Researcher: A tyrosine stands out among the leucines and basic residues near the end of our target, the sensor of an ECF-type sigma factor from Flavobacterium.

The target sequence is MKIKNILPILLFLTSFPFYAQNEKTNQKLEKIKAYKISFLNEELELASAEAEKFWPLYHAYEEKKYKLRHEKMETYLQKLSDDTINSTSEKQARALLSQMENTNRALYLLRKNYLSSLRQVLPAKKIVRLIKSEKDFNRKLLKQYRDKAGKK

The starting minibinder is MLEEFERILEEFDRELRKAFKIIEEFEKRLEEVRKELKESGGEESEELEEELEELEEDFDMAYFFVIQLVAKREVYEELAAAIDDENAKKDKKK

Modelled complex:
Amino acid sequence: MKIKNILPILLFLTSFPFYAQNEKTNQKLEKIKAYKISFLNEELELASAEAEKFWPLYHAYEEKKYKLRHEKMETYLQKLSDDTINSTSEKQARALLSQMENTNRALYLLRKNYLSSLRQVLPAKKIVRLIKSEKDFNRKLLKQYRDKAGKK
Amino acid sequence: MLEEFERILEEFDRELRKAFKIIEEFEKRLEEVRKELKESGGEESEELEEELEELEEDFDMAYFFVIQLVAKREVYEELAAAIDDENAKKDKKK
């Protein structure tokens, strides 16, 4: 799947009159985040010493990852529309491609460094469990909302 | 006003259905690449590993976008419910 398969979803979000982020949306996102933390806590069964070192690493990683993903989403929404591309100079287009590549590289290095730090704190089995549990949470969350959206 | 929120929720649901279909296609492609990676070796394995990493990031990004959309939908759903509750109070007020 290429990035352009995600683009229709992003363009739809910009078409809504309520697209702008607001405090109520942020509160819902914080509740989802709290739900994920509770789920991971149950799945990982961390010892107290492990938890003291793990959670600060997890929160720092999640905060930086959210910023980079928001930057990536903003680039798609604001800079890859047909109108913007048609008015973009060759120099501006090269700068945009470099920014997109830099953001993807930053996400890759962030994950690599995070996993390296986790290996100093957790047994490998719990790191694998963490990776699986994050994917399981995403599926659980989307299944819950798929039923709300899924008729017709 | 309530009709407008219900129309907006229907638009959310239309786009969520499209997004869920895209996520299903991602999951299918991820499974295909993982299977090919187990069966391969050498130079082809390195290309498949790069494809897998790109697919996983795109997949995680799709989840990220859908979660934002779901959170916004829940705000509008609660607004619609609050409007219903206020109308019911007006109907029963002395």

How do they meet?

Modeller: That tyrosine, target Y145, touches binder F20 in helix 1 and V70 and E74 in helix 2. Helix 2 also lays hydrophobic and acidic side chains across the site, while much of helix 1 meets the target's greasy N-terminal stretch. All structures and effects here come from comparing computed models, and none is measured.

Researcher: What does the first mutant, E15F+F26Y+M61E, do?

Modeller: Predicted binding is about the same, so the starting design remains the current lead. In helix 1, F15 adds target I9, and Y26 exchanges target M1 and I6 for I3. In helix 2, E61 leaves target R69 but forms a salt bridge with target K72, for no net gain.

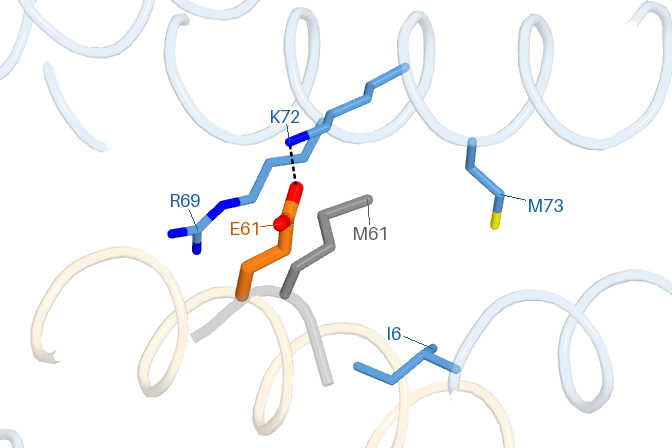
Binder M61E, with the old side chain gray, the new one orange, and target I6, R69, K72 and M73 blue. Only one of the repeated predictions is pictured each time, with dashes for its possible hydrogen bonds; the description keeps to bonds found in a majority of the models.

Researcher: And F20D in helix 1?

Modeller: Predicted affinity holds level, and it is not kept. The ring lay against target L142, Y145 and R146, whereas aspartate reaches only R146. It forms a salt bridge there as binder E24 loses its own, so one acid may simply replace another.

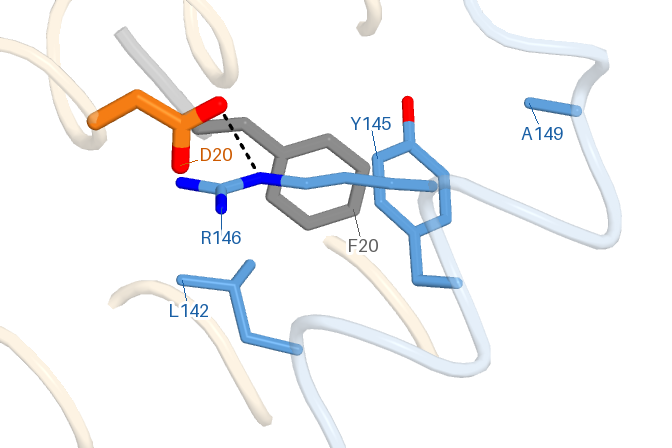
Binder F20D beside target L142, Y145 and R146.

Researcher: How about F12Y+K72L?

Modeller: The modelled interface is no better or worse, so the lead stands. Binder Y12 retains target F16 but loses F18. Binder L72 still meets target T25, though without lysine's amine its side chain cannot hydrogen bond to the backbone of target Y19. The binder shifts, apparently accommodating these losses.

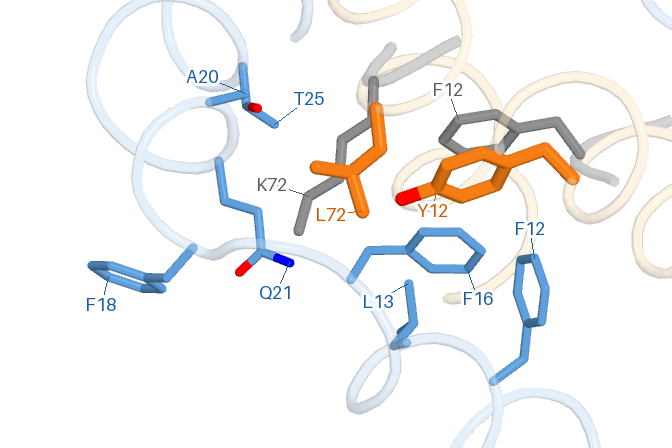
Binder K72L and F12Y with target F16, F18, Q21 and T25.

Researcher: What happens with I67Y in helix 2?

Modeller: It is expected neither to help nor to hurt, and is left behind. Tyrosine keeps isoleucine's packing against target I32 and L141 and adds a hydrogen bond to target N138. Losses elsewhere, such as binder F65 against target L10, may offset that bond.

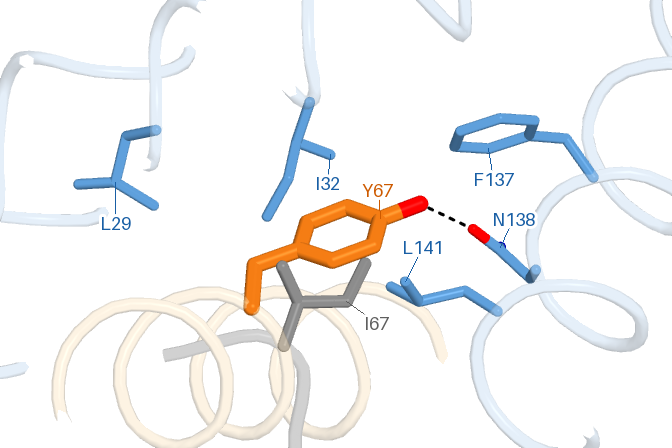
Binder I67Y among target I32, N138 and L141.

Researcher: And its neighbour, Q68H?

Modeller: This mutant is a better predicted binder and becomes the current lead. Glutamine rested on target L29, and histidine reaches both L29 and M73. Its flat, partly polar ring plausibly fills the space between those hydrophobic side chains better than a flexible amide does.

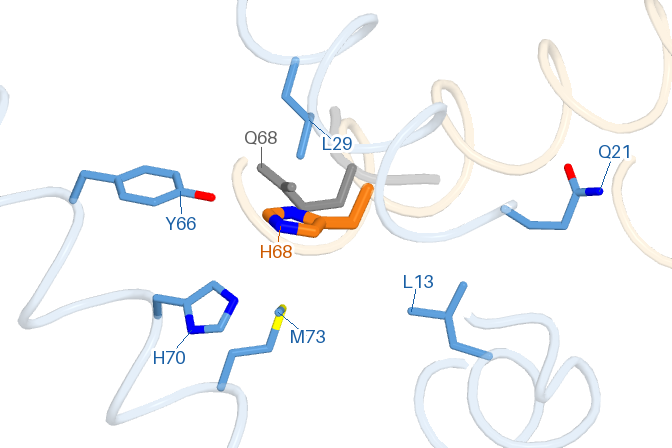
Binder Q68H with target L29, Y66, H70 and M73.

Researcher: What does A19Q+I22K do in helix 1?

Modeller: Predicted affinity rises, and both join H68 in the current lead. Binder A19 grazed target I9, and I22 lay against target N5 and I6. Now the binder sits differently, with both long polar side chains just reaching target Y76. Elsewhere, binder I23 gains target L142, V66 gains target Y145, and E27 pairs with target R139. The benefit may come from that repositioning, and neither substitution can be credited alone.

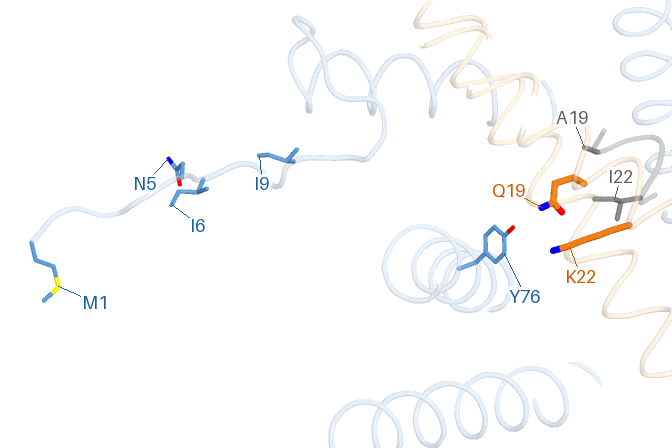
Binder I22K and A19Q with target N5, I6, I9 and Y76.

Researcher: How does F12M+M61L fare?

Modeller: Predicted binding is weaker, so it is dropped. Binder position 12 has no consistent partner before or after. At 61, methionine spanned target R69, K72 and M73, while the shorter, branched leucine misses R69. Binder V66 also loses target Y145. Reduced reach could matter, but the two substitutions are not separated.

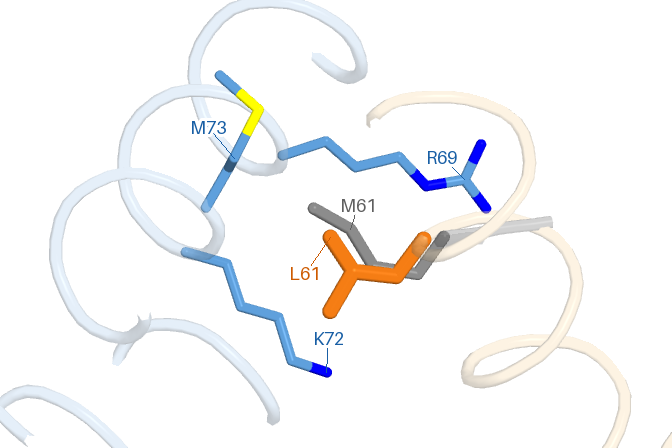
Binder M61L next to target R69, K72 and M73.

Researcher: And F20P+D60S+V70I?

Modeller: The modelled interface deteriorates sharply, and the lead is unchanged. Serine cannot maintain binder D60's salt bridge to target R69. P20 trades target Y145 for L142, I70 adds target L141, and the binder moves. Both the lost charge pair and proline's tendency to disrupt a helix are plausible causes.

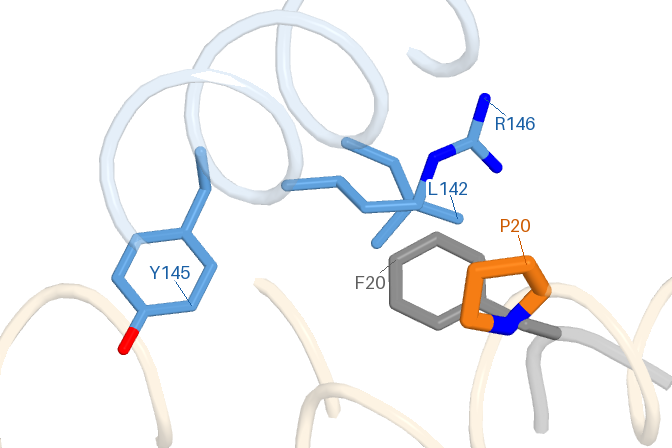
Binder F20P alongside target L142, Y145 and R146.

Researcher: What about F20Y+I67T?

Modeller: Predicted affinity hardly moves, so the pair is not adopted. Y20 keeps target R146 and swaps Y145 for L142. Binder I67 was resting against target L29, which the smaller threonine only brushes. A salt bridge from binder E24 to target R146 may compensate for the looser packing.

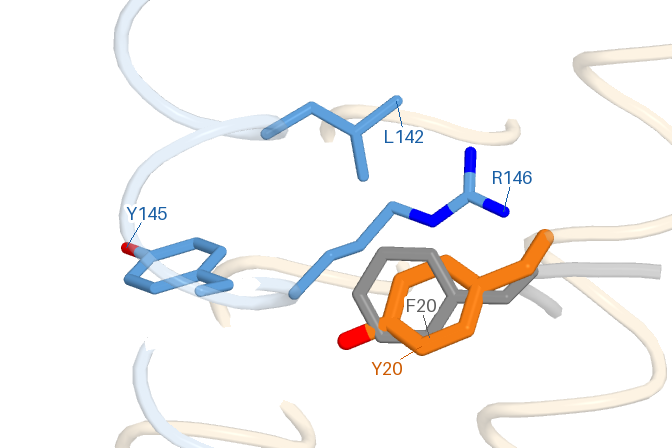
Binder F20Y with target L142, Y145 and R146.

Researcher: What comes of F59M+F64V+E78Q, all in helix 2?

Modeller: It is a far poorer predicted binder and is discarded. Binder F64 nestled among target Y66, R69, H70 and M73, but valine merely skims R69. M59 loses target L142, and neutral Q78 gives up the salt bridge to target K28. The binder shifts, and with packing and charge pairing removed together, the blame cannot be assigned.

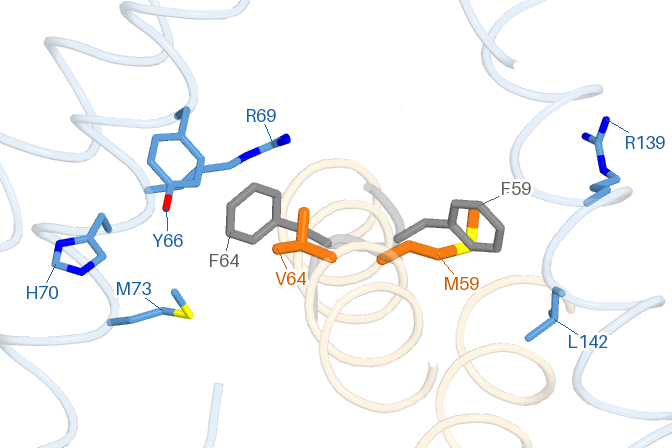
Binder F64V and F59M with target Y66, R69, H70, M73 and L142.

Researcher: And F20Y+Y63Q+F65V?

Modeller: The modelled interface improves, making this the current lead. Yet each position touches less. Y20 retains only target R146. Q63 keeps target L142 but loses L141 and the hydrogen bond to N138, and V65 keeps target M73 but releases Y76 and L77. Meanwhile binder E15 reaches target L77, Q19 hydrogen bonds to target Y76, and I67 gains target L141. A smaller residue at 65 may let helix 1 approach, though no mutant isolates that effect.

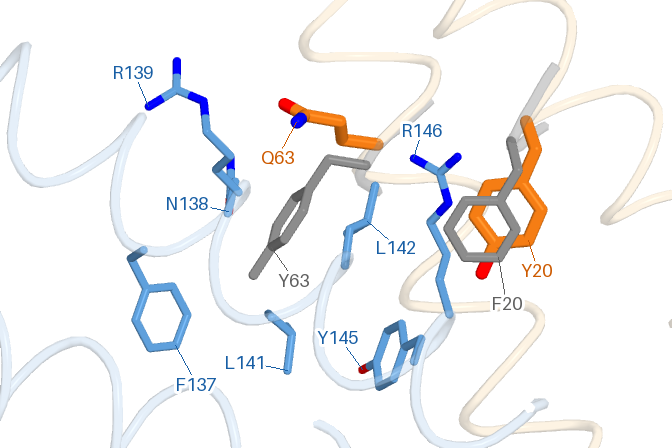
Binder Y63Q and F20Y with target N138, L141, L142, Y145 and R146.

Researcher: What does F64V+L69A do to that lead?

Modeller: Predicted binding stays similar, and neither is carried forward. Valine again gives up the ring's packing around target Y66, H70 and M73, while binder position 69 goes from grazing target L77 to resting on L13. The binder resettles, with helix 1 picking up target F12, F16 and P17, which may compensate. So losing F64 is not always costly.

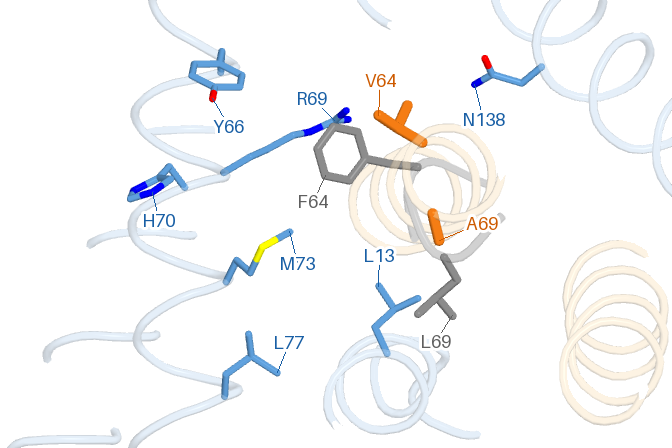
Binder F64V and L69A with target L13, Y66, R69, H70, M73 and L77.

Researcher: How does A71V in helix 2 compare?

Modeller: It is an equivalent predicted binder, so alanine stays. Valine preserves the contacts with target K28 and L29 and adds T25. There seems to be room for a larger side chain, but little reward for filling it.

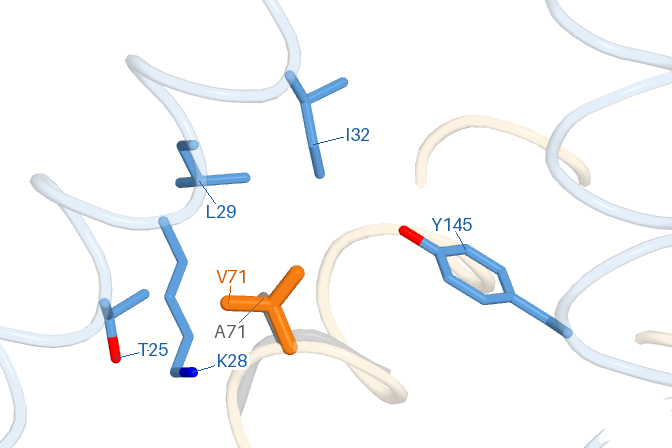
Binder A71V near target T25, K28 and L29.

Researcher: And M61F?

Modeller: Predicted affinity is essentially unchanged, and the lead keeps methionine. Phenylalanine holds target K72 and M73 while exchanging R69 for Y76. Leucine also lost R69 but found no replacement, so the new aromatic contact may make up the difference.

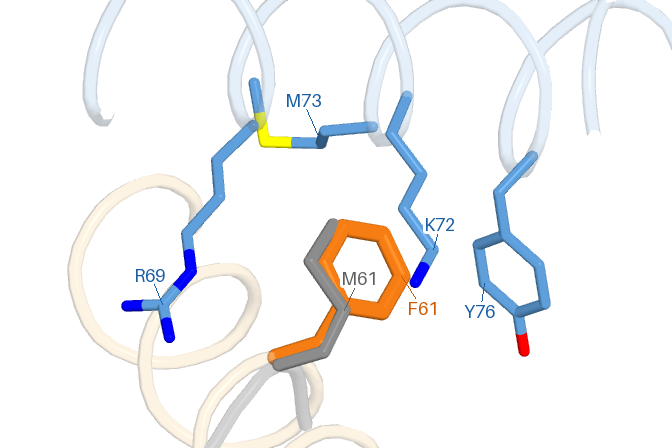
Binder M61F with target R69, K72, M73 and Y76.

Researcher: What is the effect of K72H+E78R in helix 2?

Modeller: Predicted affinity falls steeply, so both are rejected. Binder K72 only skirted target T25, whereas histidine settles against T25 and L13. Arginine at 78 removes the salt bridge to target K28 and brings positive charge near target K24, and binder V75 loses K28 too. The charge reversal is the likelier cause, since the other mutant lacking E78 also fares badly, but neither changes it alone.

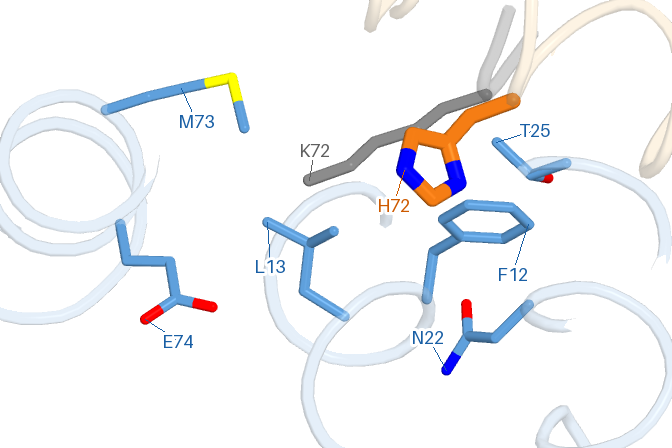
Binder K72H with target L13, N22 and T25.

Researcher: And E56M+I67L, in the same helix?

Modeller: This pair is expected to hurt greatly, and the lead stands. Methionine forfeits binder E56's salt bridge to target K135 and finds no stable partner. At 67, packing moves from target L141 and L142 to L29, I32 and Y145. Earlier mutants tolerate tyrosine or threonine there, which points toward the lost acid without clearing leucine.

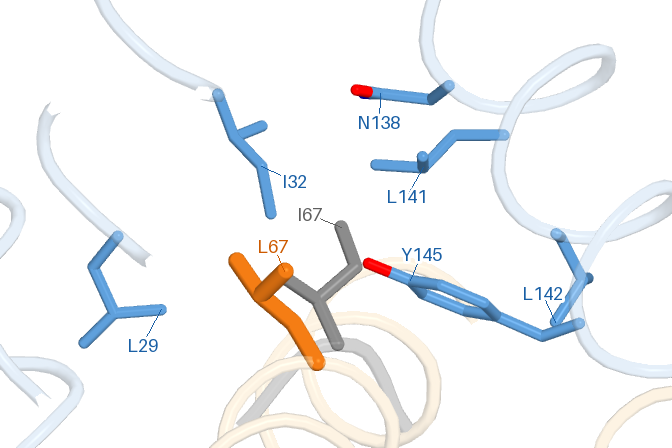
Binder I67L among target L29, I32, L141, L142 and Y145.

Researcher: Which design is best overall?

Modeller: The one carrying A19Q+F20Y+I22K+Y63Q+F65V+Q68H. It is a far better predicted binder than the start, with a confidently modelled interface.

Its sequence is MLEEFERILEEFDRELRKQYKKIEEFEKRLEEVRKELKESGGEESEELEEELEELEEDFDMAQFVVIHLVAKREVYEELAAAIDDENAKKDKKK

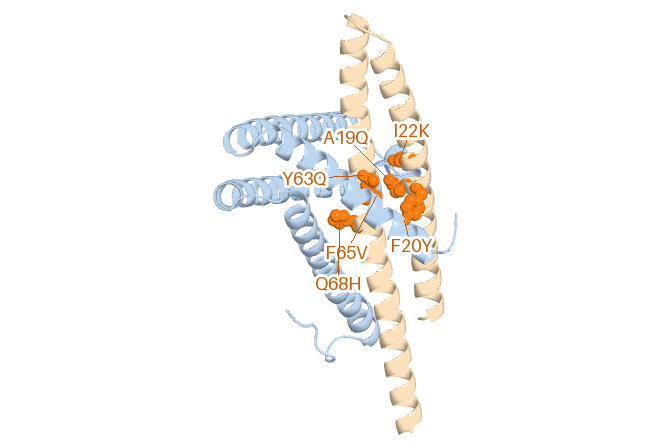
The whole final complex, with the target pale blue, the binder pale orange and side chains that differ from the start as orange spheres.

Researcher: So what does this target want from a binder?

Modeller: The predictions favor a helix 2 with a largely hydrophobic middle and acidic flanks. Binder M61, F64, V65 and H68 gather around target M73, while V66, I67 and V70 cover the patch formed by target L141, L142 and Y145. Histidine at 68 is the only substitution expected to help on its own evidence, and in the final model it also hydrogen bonds to target Y66.

On the flanks, binder E56 pairs with target K135, E57 and D60 with target R69, and E74 and E78 with target K28. In helix 1, the favored design uses long polar side chains, E15, Q19 and K22, to hydrogen bond to target Y76.

The predictions argue against removing the acids at binder positions 56, 60 and 78, or putting proline in helix 1, although those warnings all come from combined substitutions. Extra bulk at 61, 67 or 71 brings no predicted gain, and positions 63 and 65 need not be aromatic.